# Mutations in a minibinder designed against a DUF1462 family protein

The starting design was an 84-residue minibinder that laid its first two helices against a DUF1462 family protein from the Terrabacteria group.

Target: MEQPVTVRIFGTLIACREGTVDAWRDTAAFARRALGKRFGNRVAVEYYALFSPEMDRFPEVVALVAAGQGQVPLVFVEGELLSSGGKVSVPDIRRRLEAIGLKPQL

Starting design: NSEEFRREVIEQFEIQLRLIRRFARRFNLSKSEYKRLLLALFKLFIQFIDNHEFNHPGLSSEEYEEIKREIERVIKEEIERIEQ

Backbone model:
């Protein structure tokens, strides 16, 4: 049994009937699709909204942002911070995955 | 309608504010850390309201400003509470 390499993207989200501020949910879905095409099931992409109950699992991420040492969006690969603020870069994620040893599926 | 939108926005804001209060307690955040999260929440909701005004011209600017003022008031009260 092999566990996939985990990519975690932390953004923000407000969803009301009249509209949504999509702070990176759609970008995370795109990254999941693109990385899945390249690496198959050896990579798992997770998305979390910073102000959501799921953040109980990530006190270190909340603390990072609260200390002014991180800005949404945050991207982690296997628990190591890849990027903070700016844009989520699928090419940068791919390069980090390859650097830690993932091989393309094709 | 403006009253439904106002209610939904304030409801979402209060839900996320309660989460920030829980995080401050559970993760033992300092006052400055807690205030930084409050300001991040405030900015998030202001951006949401501004984006909605830009895309949905059905409410007046005054109606949007009233929602922003309510959110600002609640944030200011929370900051005053933690500074006591």
């Amino acid at each position: 049994m092999e566990q996939p390499v985990t990519v975690r993207i932390f953004g923000t989200l407000i969803a009301c009937r009249e509209g949504t501020v999509d702070a990176w949910r759609d970008t995370a879905a795109f990254a999941r699709r693109a990385l899945g095409k390249r690496f198959g099931n050896r990579v798992a992409v997770e998305y979390y909204a910073l102000f959501s109950p799921e953040m109980d699992r990530f006190p270190e991420v909340v603390a990072l942002v609260a200390a002014g040492q991180g800005q949404v969006p945050l991207v982690f690969v296997e628990g190591e911070l890849l990027s903070s603020g700016g844009k989520v870069s699928v090419p940068d994620i791919r390069r980090r995955l390859e650097a830690i040893g993932l091989k393309p599926q094709l | 309608n403006s009253e439904e939108f106002r209610r939904e926005v304030i409801e979402q804001f209060e839900i996320q504010l309660r989460l920030i209060r829980r995080f401050a307690r559970r993760f033992n955040l300092s006052k400055s850390e807690y205030k930084r999260l409050l300001l991040a929440l405030f900015k998030l909701f202001i951006q949401f309201i501004d984006n909605h005004e830009f895309n949905h011209p059905g409410l007046s600017s005054e109606e949007y400003e009233e929602i922003k003022r309510e959110i600002e008031r609640v944030i200011k009260e929370e900051i005053e509470r933690i500074e006591q």

Helix 1 ran from target R17, which formed a salt bridge with binder E8, past target F51 to P59 and V62. Helix 2 returned from target A66 across F51 to I14 and V21. All structures and binding effects are a model's predictions, not measurements. Each variant was built on, and compared with, the baseline, meaning the best design so far.

## L19W and R36N

The first variant changed L to W at position 19 and R to N at position 36. L19 had touched target S52 and P53, while R36 had lain along A66 to G68, hydrogen-bonding to the A66 backbone. The variant was predicted to be a better binder and became the baseline.

W19 reached target F51, M55 and V62 and hydrogen-bonded to D56 and the S52 backbone, while N36 kept the bond to A66. An indole offers both a broad nonpolar face and a hydrogen-bond donor, which may suit this mixed surface, although neither mutation was tested alone.

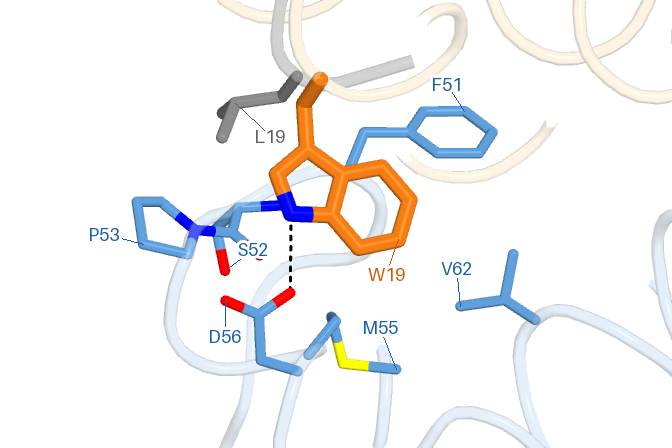
L19W near target F51, S52, M55, D56 and V62, with the old side chain gray, the new one orange and target residues blue. The close-ups each come from a single predicted structure, whose polar contacts are dashed; the description keeps to bonds found in a majority of the models.

## A40L

Binder A40, which touched target F51, was changed to L. The mutation likely disfavored complex formation and was dropped. L40 still met only F51, so its extra bulk may have crowded the interface.

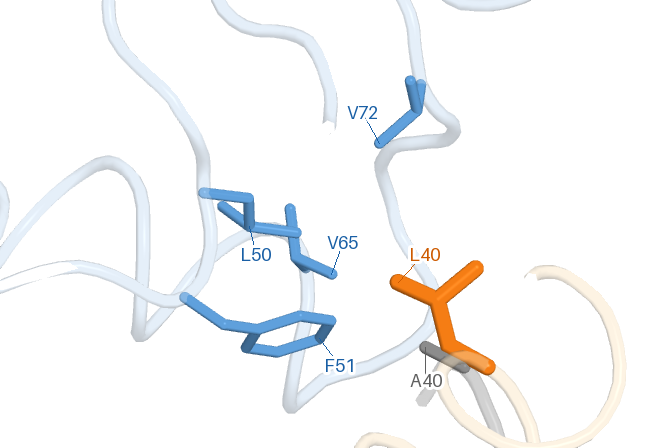
A40L near target L50, F51, V65 and V72.

## E8Q and Q16F

This variant changed E to Q at position 8 and Q to F at position 16. E8 had contacted target C16 and R17, and Q16 had touched F51 and hydrogen-bonded to the L13 backbone. The modelled complex was about as tight as before, and the baseline stayed.

Q8 only grazed target T20, while F16 lay against F51 and S52. New aromatic contact may have offset the lost hydrogen bonds.

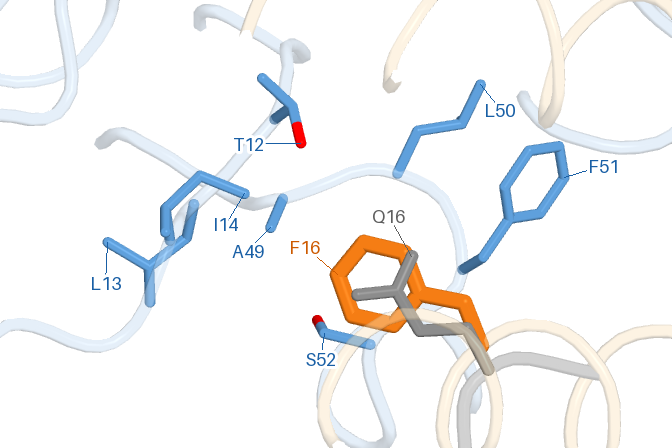
Q16F near target L13, F51 and S52.

## F23W

Binder F23, which rested against target P59 and V62, was changed to W. Predicted binding dropped, and F23 was retained. W23 reached F51, M55 and V62, but binder W19 lost M55, V62 and its bond to S52. The two indoles apparently competed for one patch.

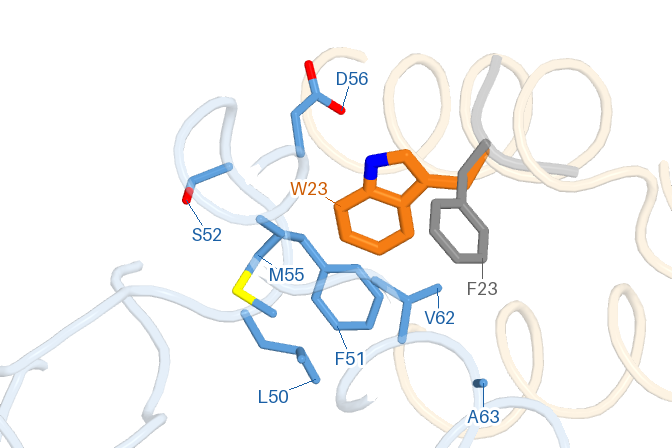
F23W near target F51, M55 and V62.

## F27T and F48H

The mutations were F to T at position 27, which had touched target P59, and F to H at position 48, which had touched I14, C16 and T20. The variant was predicted to bind as well as the baseline and was not adopted.

T27 made no lasting contact, while H48 kept I14 and reached D22. Neither phenylalanine appeared essential, although opposing effects could have cancelled.

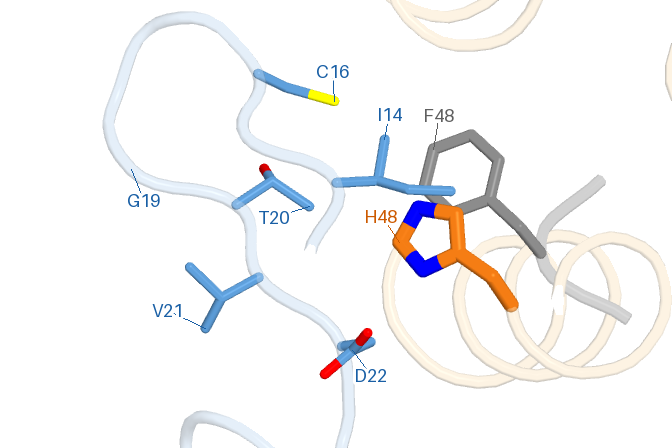
F48H near target I14, C16, T20 and D22.

## V9I and L29Y

This variant changed V to I at position 9 and L to Y at position 29. The old residues had only brushed target C16 and A66, respectively. The pair likely favored complex formation, and both were carried forward.

I9 made only marginal contact with target I14, whereas Y29, in the binder's loop, settled against A66. A flat ring covering this small nonpolar residue could explain the gain, but a contribution from I9 could not be excluded.

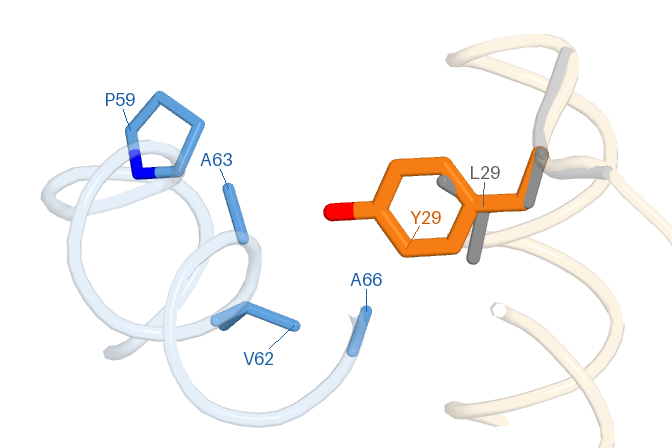
L29Y near target V62, A63 and A66.

## N36H and L37I

The mutations were N to H at position 36 and L to I at position 37. N36 had hydrogen-bonded to the target A66 backbone, and L37 had contacted V62, V65 and A66. The complex was likely looser, so the baseline stood.

H36 preserved the hydrogen bond, but I37 traded V62 and V65 for F51. The β-branched side chain may have fitted this target helix less well, though its effect was not isolated.

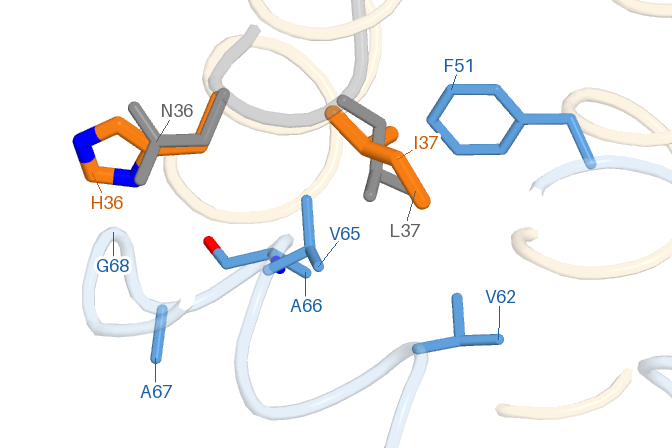
L37I and N36H near target F51, V62, V65 and A66.

## R69E

Binder R69, on helix 3 with no stable target contact, was changed to E. Computed binding held steady, and the mutation was not kept. E69 also stayed clear of the target, probably explaining why charge reversal mattered little.

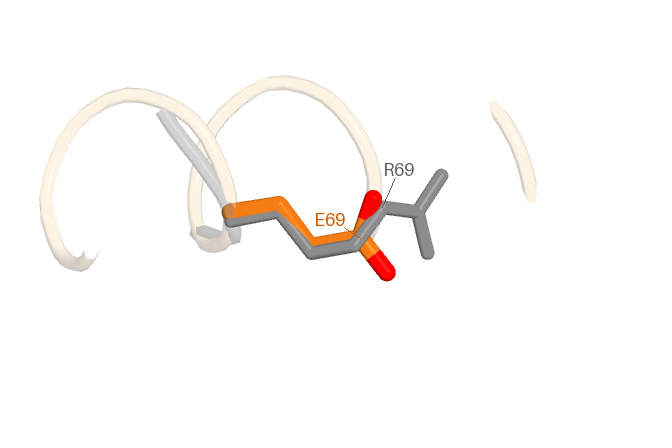
R69E, with no target residue close enough to be drawn.

## N36L and H52K

This variant changed N to L at position 36 and H to K at position 52. The old residues had hydrogen-bonded to the target A66 backbone and to E18, respectively. It was predicted to be a worse binder and was set aside.

L36 still touched A66 but had no side-chain donor, and K52 formed no lasting contact despite the acidic E18. Either lost bond may have mattered.

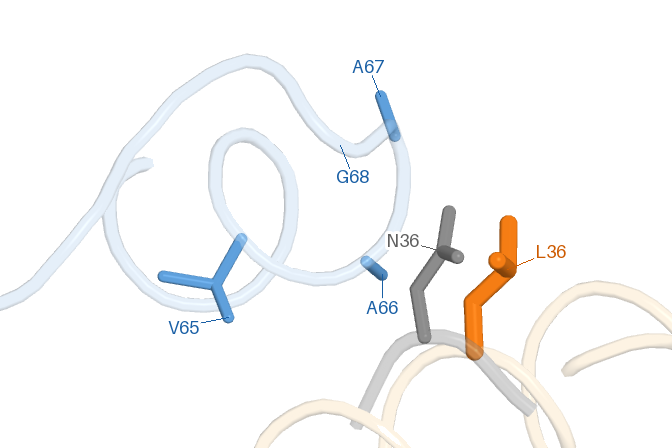
N36L near target V65, A66, A67 and G68.

## F45P

Binder F45, which lay against target I14, was changed to P. This likely disfavored complex formation and was discarded. P45 lost the contact, and binder E4 lost its salt bridge to target R17. Lacking a backbone NH, proline may also have distorted helix 2.

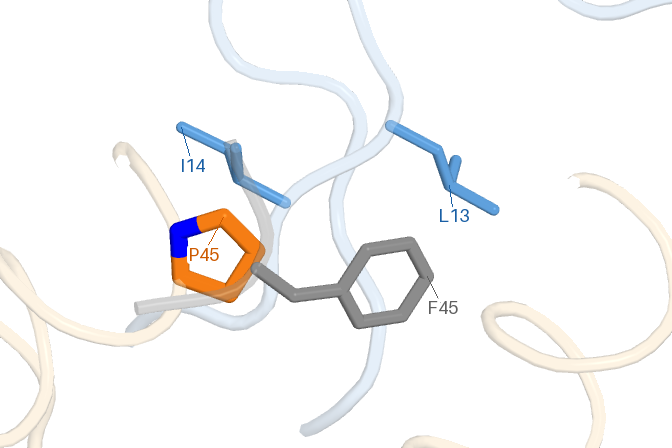
F45P near target L13 and I14.

## F48Q and H52A

The mutations were F to Q at position 48, which had touched target I14, and H to A at position 52, which had hydrogen-bonded to E18. The modelled complex was looser, and neither was retained.

Q48 hydrogen-bonded to target T12 and the I14 backbone, while A52 only skimmed V21. The new bonds may not have repaid the loss of the ring and the E18 bond.

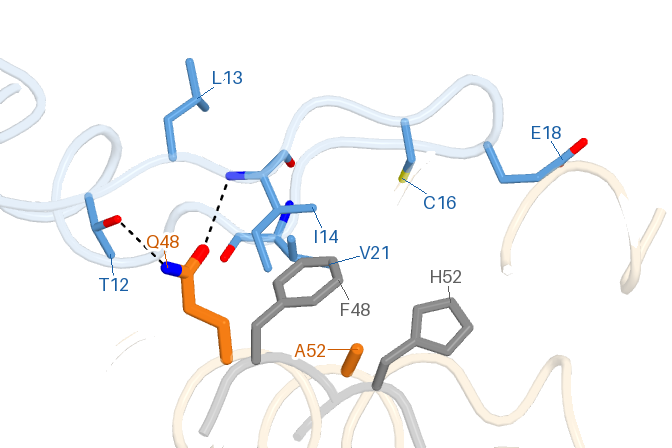
F48Q and H52A near target T12, I14, E18 and V21.

## E8Y and W19M

This variant changed E to Y at position 8 and W to M at position 19. E8 had engaged target C16 and R17, and W19 had spanned F51, S52, P53, M55 and V62. Predicted binding fell, and the baseline was kept.

Y8 hydrogen-bonded to the target A15 backbone but left R17, as did binder E4. M19 lost M55, V62 and the S52 hydrogen bond. Since E8 had been replaced earlier without net cost, the missing indole was the likelier, though unproven, cause.

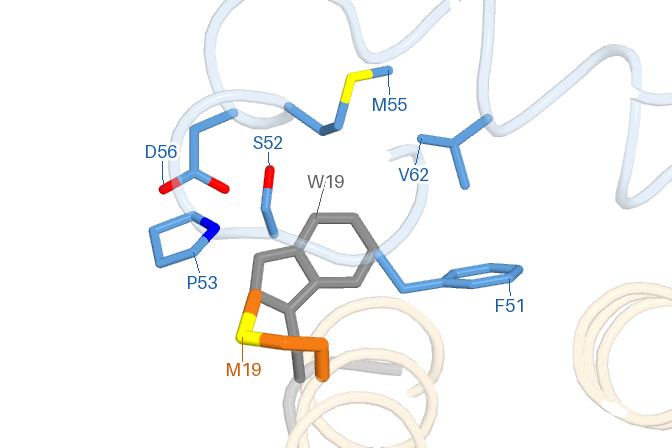
W19M near target F51, S52, M55 and V62.

## Q12N and F48Q

The mutations were Q to N at position 12 and F to Q at position 48. Both old residues had touched target I14, and Q12 had hydrogen-bonded to the A15 backbone. The variant was expected to bind less well and was dropped.

The shorter N12 kept its hydrogen bond but lost I14, while Q48 touched T12 and I14. Thinner nonpolar cover over I14 may have been responsible.

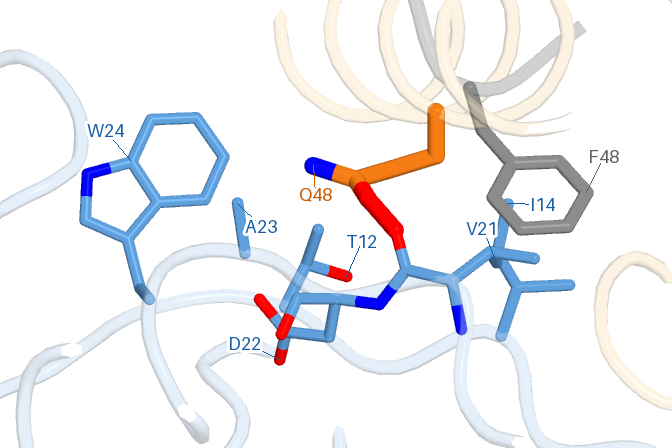
F48Q near target T12, I14 and V21.

## L44E

Binder L44, which contacted target T12, F51 and V72, was changed to E. The mutation likely favored complex formation and entered the baseline.

E44 gave up F51 but kept T12 and V72 and hydrogen-bonded to W24, while binder E8 regained its salt bridge to R17. The carboxylate probably supplied an acceptor for the target's indole NH, which leucine could not.

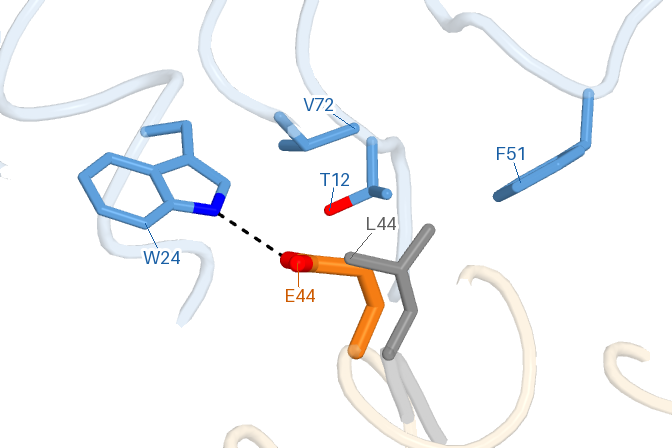
L44E near target T12, W24, F51 and V72.

## N36F and L37M

This variant changed N to F at position 36 and L to M at position 37. N36 had hydrogen-bonded to target A66, and L37 had rested against V62, V65 and A66. The complex was likely looser, and both mutations were rejected.

F36 spread across A66 to G68 without the hydrogen bond, and M37 added F51. Broader contact may not have compensated for that bond and methionine's greater flexibility.

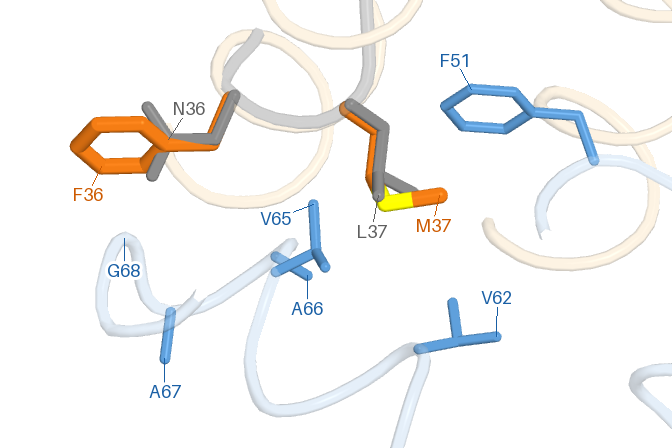
L37M and N36F near target F51, V62, V65 and A66 to G68.

## L41Y and F45W

The mutations were L to Y at position 41, which had touched target F51, and F to W at position 45, which had touched I14. Predicted binding dropped sharply, and the baseline stood.

Both larger residues kept the same partners, but binder Q12 lost target I14 and A15, and E8 lost C16. The added bulk may have pushed helix 1 away from this loop.

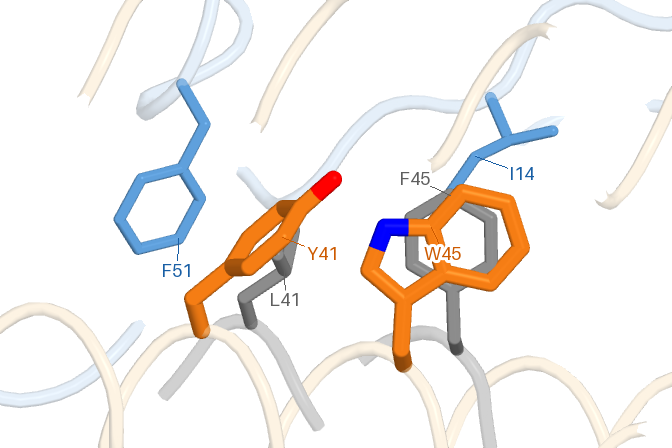
L41Y and F45W near target I14 and F51.

## The final design and what the target favors

The best design carried V9I, L19W, L29Y, R36N and L44E. It was predicted to bind far better than the starting design, with a confidently modelled interface.

Final design: NSEEFRREIIEQFEIQLRWIRRFARRFNYSKSEYKNLLLALFKEFIQFIDNHEFNHPGLSSEEYEEIKREIERVIKEEIERIEQ

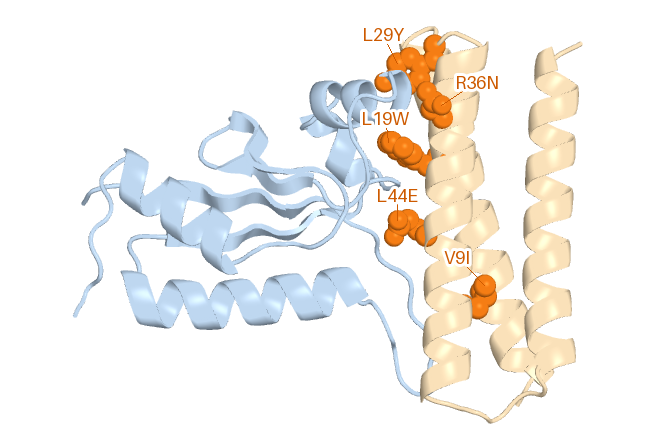
The whole final complex, with the target pale blue, the binder pale orange and side chains that differ from the start as orange spheres.

The predictions favored a nonpolar center around target F51 and V62, covered by binder W19, I20, F23, L37 and L41, with a small residue at position 40. Target I14 was best covered by binder Q12, F45 and a ring at position 48, and target A66 by Y29 and the short hydrogen-bond donor N36. Binder E44 provided an acceptor for target W24, the clearest gain from a single mutation. Salt bridges from binder E4 and E8 to target R17, and from R26 to D56, flanked the center, although E8 appeared replaceable.

The predictions disfavored extra bulk at binder positions 23 and 40, or at 41 and 45 together, and proline at 45. Variants that replaced W19, N36, L37 or H52, or placed Q at 48, were also predicted to bind worse, though always alongside a second mutation.